# Shaping a minibinder against a NUDIX hydrolase

A tyrosine on a β-strand, with hydrophobic and charged neighbours nearby, marks our site on a NUDIX hydrolase from the Terrabacteria group.

Target: MKRSSGILLWKKENNQYYVLLTHFGGPYWDKLDKGAWSVQKGLVESNEKVLNAAIRESSEETNLILNNKIDYLASKKVSNNKLVIMFESYFDGDIFNFKSNNFTLEWPPKSGSIKEFPEMDKIKWFTLEEALTYINPSQTFFIKRLKEKLSLKDQNN

Starting binder: MKETPEQRELLRRLEEYADRVGEPELRRYVAEFLAAVAEYRRTGEKAPARRAFAVFILYYFSAPLPGYPGSQDEVVHAIEEKILDA

The predicted pose of the binder on its target:
């Protein structure tokens, strides 16, 4: 089974919760907005611990430095052979240094021309409600789980 | 709350894994989770079982444990899906 892992970053400002998402790069996504945003995640490599992969992918996809506790959020089986394991962490640092890796693609299709594009081309804070609209539908599960978890933390005993 | 045969088998396989690995922290976290599930079934209170699961799963995905991936990741995910999220 292949495993992917990532960290859903969140903050609280003005009594609202926000999550940090990145926009898919490349020509198939550059004119799309709703459904084109993602949590930073990637494949867990051979002999790599799942938490270490999540930290590595967060750094590679955003160039951000995380200083807070990382906790488990949820897992979701996305196919018979693929599991996504998501963590969460509080993050309220600036995002000025956002930078993502590139990929290559033949563009236009069947042109013979190979071009380079960023994997993620934008970064933005969304409220939890906005995130449910803008995140890729395959990942809304994680936003809902974070919303539930944060609601429980707000319920003082 | 009634335990289904599938849920019973999932929990049995988790306990068997922890026993086979024999690592003390893994065994402790699994035992605490199993106890919290039993309490959840008795009282209907899910939150303690979710907290025990989160502690176990963070350790499971971060610690130098033997010989995974494969069927054990599937068991762990199925426990979350079929017991905690049901």
């Amino acid at each position: 089974m292949k495993r992917s892992s990532g960290i859903l970053l969140w903050k609280k400002e003005n009594n609202q919760y926000y999550v940090l998402l990145t926009h898919f790069g490349g020509p198939y996504w550059d004119k799309l907005d709703k459904g084109a945003w993602s949590v930073q995640k990637g494949l867990v490599e051979s002999n790599e611990k799942v938490l270490n992969a999540a930290i590595r992918e967060s750094s590679e996809e955003t160039n951000l430095i995380l200083n807070n506790k990382i906790d488990y959020l949820a897992s979701k089986k996305v196919s018979n052979n693929k599991l996504v394991i998501m963590f969460e962490s509080y993050f309220d640092g600036d995002i000025f240094n956002f930078k993502s890796n590139n990929f290559t693609l033949e563009w236009p299709p069947k042109s013979g021309s190979i071009k380079e594009f960023p994997e993620m081309d934008k970064i933005k804070w969304f409220t939890l409600e906005e995130a449910l609209t803008y995140i890729n539908p395959s990942q809304t599960f994680f936003i809902k789980r974070l919303k539930e978890k944060l609601s429980l933390k707000d319920q003082n005993n | 709350m009634k335990e289904t045969p599938e849920q019973r088998e999932l929990l049995r396989r988790l306990e068997e894994y922890a026993d086979r690995v024999g690592e003390p922290e893994l065994r402790r976290y699994v035992a605490e989770f199993l106890a919290a599930v039993a309490e959840y079934r008795r009282t209907g209170e899910k939150a303690p079982a979710r907290r025990a699961f989160a502690v176990f799963i963070l350790y499971y995905f971060s610690a130098p444990l033997p010989g995974y991936p494969g069927s054990q990741d599937e068991v762990v995910h199925a426990i979350e899906e079929k017991i905690l999220d049901a």

Every structure and outcome here comes from computation, and none from an experiment.

At the start, the binder's helix 3 lies against that tyrosine, Tyr72, and the target's Val50, Leu51, Ile85 and Phe87. Helix 4 follows the tyrosine's strand and forms salt bridges with target Arg3 and Arg145. All substitutions are in the binder, each made on the current lead, the best design so far.

## Candidate 1

Is Arg50→Gln with Phe53→Val predicted to strengthen or weaken binding?

Result: Predicted to weaken it. On helix 3, Arg50 sits near the like-charged target Arg145, while Phe53 rests against target Tyr72. The variant cannot be placed reliably, but losing the aromatic ring may outweigh any relief from repulsion.

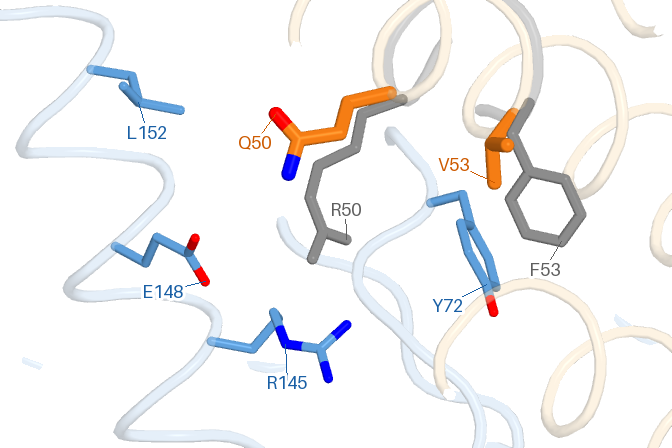
Arg50→Gln and Phe53→Val overlaid on the earlier pose near target Tyr72 and Arg145, with old side chains gray, new ones orange and target residues blue. In every panel, a dashed line is a polar contact in that particular model; the discussion ignores those that don't recur across predictions.

## Candidate 2

Is Glu80→Leu a predicted improvement over the current lead?

Result: No, a step backward. From helix 4, Glu80 hydrogen-bonds to the target's Tyr72 and Ser75 backbone and pairs with its Arg145. Leucine's side chain can do none of this, a likely explanation, although the variant's pose is uncertain.

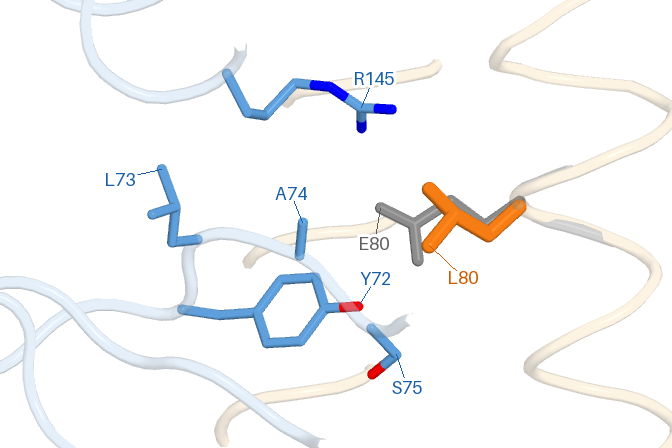
Glu80→Leu overlaid on the earlier pose near target Tyr72, Ser75 and Arg145.

## Candidate 3

Plainly, do Arg50→Lys and Ile57→Ala help or harm predicted binding?

Result: They help greatly, and both carry forward. Lys50 remains near target Arg145 but adds a salt bridge to target Glu148. Ala57 still touches target Tyr72, and binder Leu58 now reaches target Asp71. A smaller residue at 57 may let helix 3 settle better, though neither substitution is tested alone.

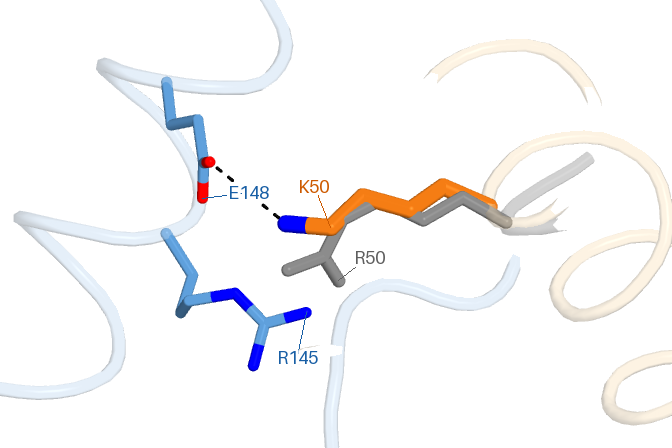
Arg50→Lys beside target Arg145 and Glu148.

## Candidate 4

Say we introduce His77→Asp and Asp85→Gln. Gain, loss or no real change?

Result: A large predicted loss. His77, on helix 4, hydrogen-bonds to target Ser75 and lies against target Lys76, Lys77 and Leu83; aspartate keeps only Leu83. Gln85 gives up the salt bridge with target Arg145, and binder Glu80 loses some contacts too. Helix 4 seems to loosen at several points.

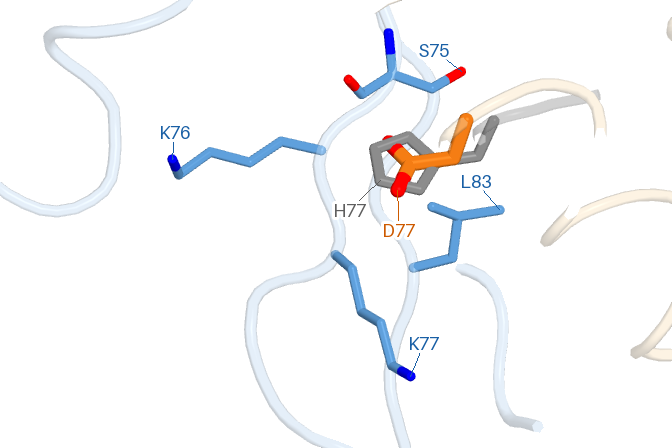
His77→Asp beside target Ser75, Lys76, Lys77 and Leu83.

## Candidate 5

Should we expect Gly70→Gln to strengthen or weaken binding?

Result: Predicted to strengthen it, so Gln70 joins the current lead. Glycine makes no lasting target contact, whereas glutamine reaches target Arg3. That contact may help, as may glutamine's greater preference for a helix.

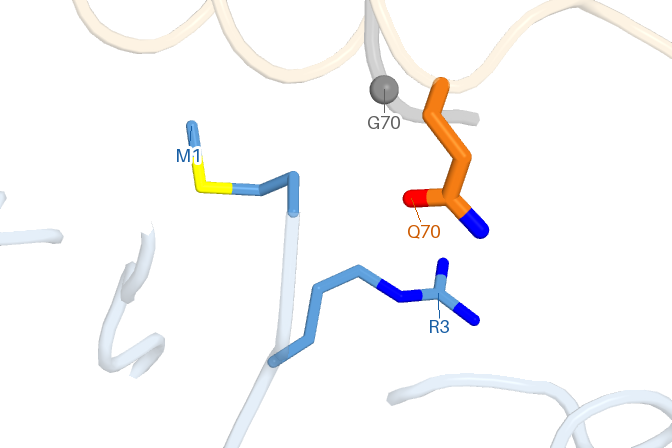
Gly70→Gln beside target Met1 and Arg3.

## Candidate 6

Does Leu58→Val with Phe61→Ile improve on the current lead?

Result: No, it is predicted to be much worse. Leu58 touches target Phe87. Phe61 nestles among target Val50, Tyr72, Ile85 and Phe87, its backbone hydrogen-bonded to those of Val50 and Leu51. No dependable pose emerges; shorter, β-branched side chains may fill this hydrophobic patch poorly.

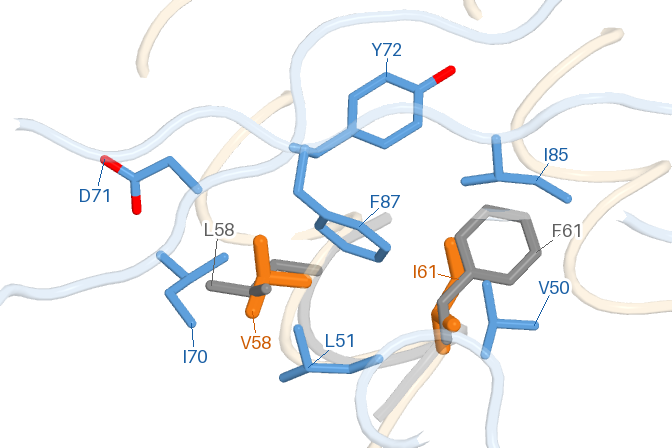
Leu58→Val and Phe61→Ile beside target Val50, Tyr72, Ile85 and Phe87.

## Candidate 7

Do Asp73→Gln and His77→Leu help or harm?

Result: They harm predicted binding badly. Neutral Gln73 loses the salt bridge to target Arg3. Leu77 touches target Ser75 and Leu83 but lacks histidine's hydrogen bond, and binder Phe61, Glu74 and Glu80 also shed contacts. Helix 4 probably depends on these polar pairings.

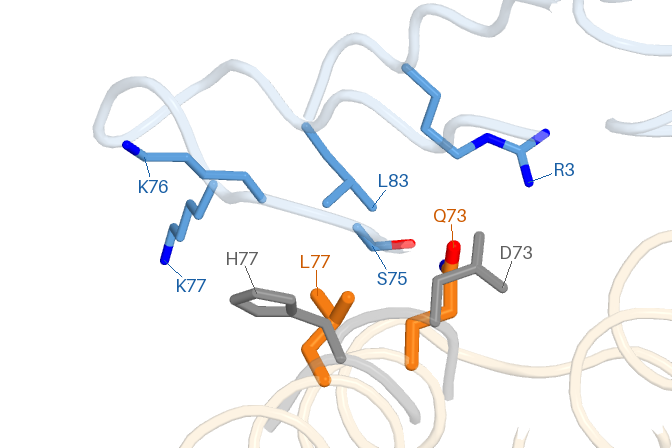
Asp73→Gln and His77→Leu beside target Arg3, Ser75 and Leu83.

## Candidate 8

Suppose we make Leu65→Ala and Glu80→Phe. Gain, loss or little change?

Result: A large computed loss. Leu65, in a loop, only grazes target Lys49, so alanine gives up little contact. Phe80 still lies against target Tyr72 and Ala74 but forfeits glutamate's hydrogen bonds and salt bridge, the likelier cause given candidate 2.

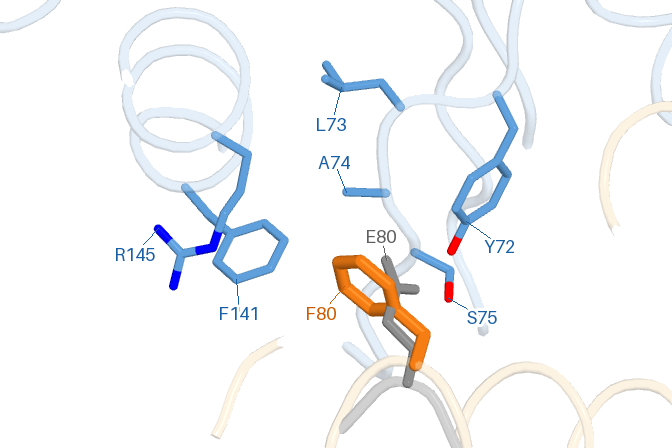
Glu80→Phe beside target Tyr72, Ala74, Ser75 and Arg145.

## Candidate 9

Are Phe53→Ile and Leu65→Trp predicted to strengthen or weaken binding?

Result: Predicted to weaken it sharply. The pair removes the ring that meets target Tyr72 and adds loop bulk near target Lys49. Without a trustworthy pose the cause stays open, though candidate 1 also replaces Phe53 and suffers.

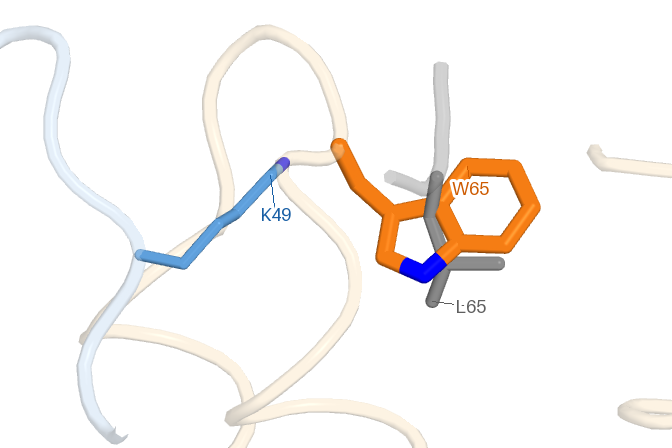
Leu65→Trp overlaid on the earlier pose near target Lys49.

## Candidate 10

Is Leu58→Tyr with Leu65→Glu an advance on the current lead?

Result: No, a predicted step backward. Tyr58 keeps target Phe87 and adds target Leu51, Ile70 and Asp71, while Glu65 finds no steady partner. Binder Phe61, however, loses touch with Phe87. The tyrosine may win its extra contacts at that neighbour's expense.

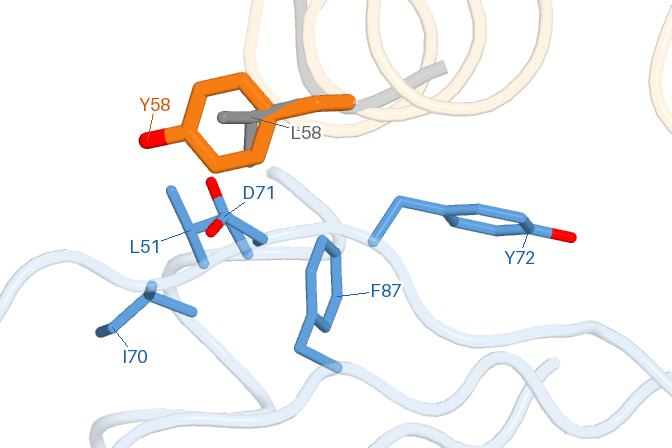
Leu58→Tyr beside target Leu51, Ile70, Asp71 and Phe87.

## Candidate 11

Put simply, do Lys50→Arg and Phe61→Tyr help or harm?

Result: They help predicted binding, and both are kept. Arg50 lies against target Arg145 despite their like charges, as flat guanidinium groups can. Tyr61 preserves phenylalanine's contacts and adds none, so the contacts do not settle which substitution helps. Since position 50 is arginine again, Ala57 is what survives from candidate 3.

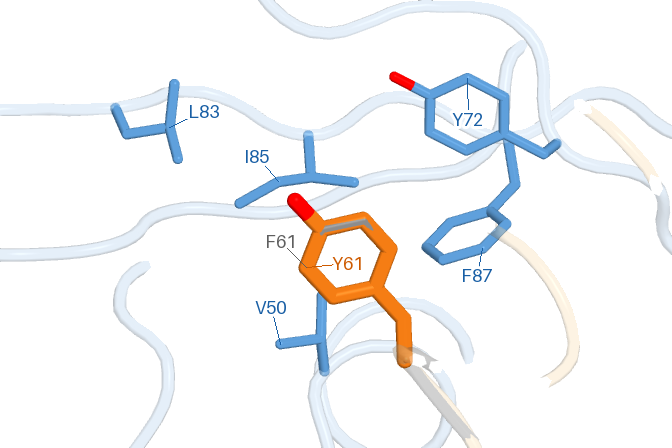
Phe61→Tyr beside target Val50, Tyr72, Ile85 and Phe87.

## Candidate 12

Say we build in Ala57→Lys and Tyr61→Val. Gain, loss or neither?

Result: A large predicted loss. A long, charged side chain replaces the methyl group against target Tyr72, and the ring in the hydrophobic patch disappears. Either could unseat helix 3, but the variant's placement is too uncertain to tell.

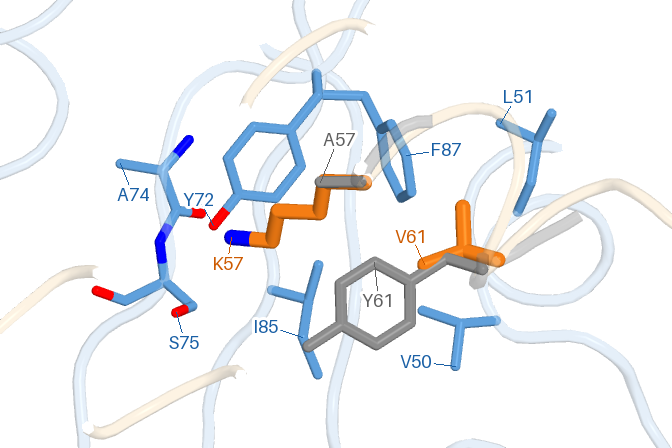
Ala57→Lys and Tyr61→Val overlaid on the earlier pose near target Val50, Tyr72 and Phe87.

## Candidate 13

Does Ala47→Ile with Glu80→Val outdo the current lead?

Result: No, predicted binding falls steeply. On helix 3, Ile47 makes fuller contact with target Leu152, and Arg50 gains a salt bridge to target Glu148. Yet Val80 merely brushes target Tyr72 and Ser75. The additions apparently cannot replace glutamate's polar network.

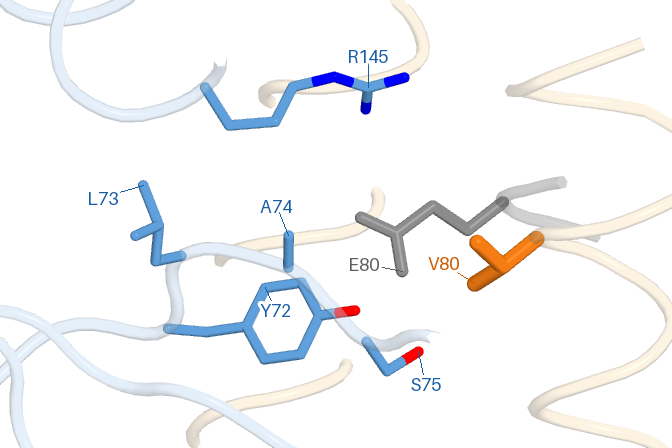
Glu80→Val beside target Tyr72, Ser75 and Arg145.

## Candidate 14

Would Gln70→Ile with Glu74→Leu strengthen or weaken binding?

Result: Neither; predicted binding stays about the same, and the current lead stands. Gln70 by now only skims target Met1, whereas Ile70 meets both Met1 and Arg3. Leu74 touches Met1 just as glutamate does. This part of helix 4 seems tolerant of either chemistry.

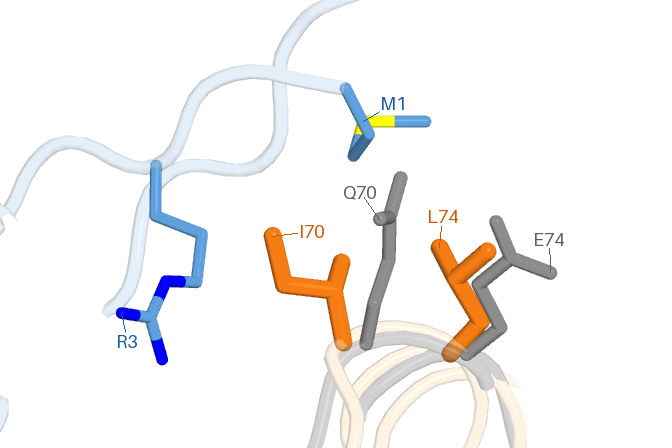
Gln70→Ile and Glu74→Leu beside target Met1 and Arg3.

## Candidate 15

Do Ala57→Tyr and Tyr61→Phe help or harm?

Result: They harm predicted binding severely. The variant has no reliable pose. Phe61 serves the hydrophobic patch in earlier leads, so suspicion falls on Tyr57, which may be too bulky for alanine's place against target Tyr72.

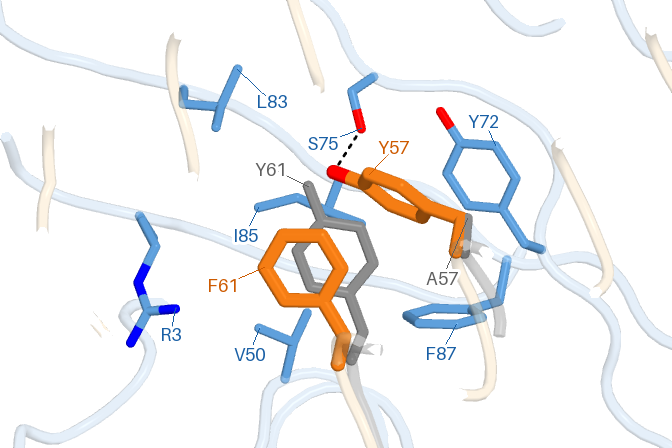
Ala57→Tyr and Tyr61→Phe beside target Val50, Tyr72, Ile85 and Phe87.

## What does this target want?

The best design is candidate 11, which differs from the start by Ile57→Ala, Phe61→Tyr and Gly70→Gln. Its predicted binding is far better, and its interface is modelled with confidence.

Final binder: MKETPEQRELLRRLEEYADRVGEPELRRYVAEFLAAVAEYRRTGEKAPARRAFAVFALYYYSAPLPGYPQSQDEVVHAIEEKILDA

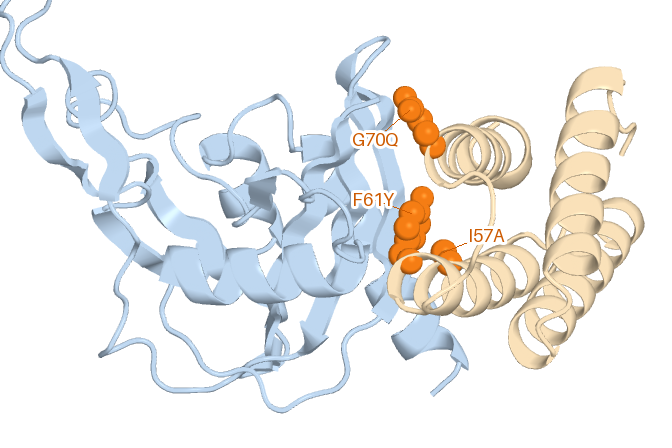
The final complex, with the target pale blue, the binder pale orange and side chains that differ from the start as orange spheres.

On binder helix 3, the predictions favor a fitted hydrophobic face: Phe53 and a small Ala57 against target Tyr72, Leu58 against target Phe87, and an aromatic ring at 61 beside target Val50 and Ile85. Every lead has arginine or lysine at 50.

On helix 4, they favor polar partners: Glu80 for target Tyr72, Ser75 and Arg145, His77 for target Ser75, and Asp73 and Asp85 for target Arg3 and Arg145 respectively. Glutamine beats glycine at 70, while hydrophobic residues at 70 and 74 bring no further gain. Only positions 70 and 80 are tested alone, so the other preferences are inferred from pairs.

The predictions argue against hydrophobic replacements for Glu80, bulk at 57, and β-branched side chains in place of the rings at 53 and 61.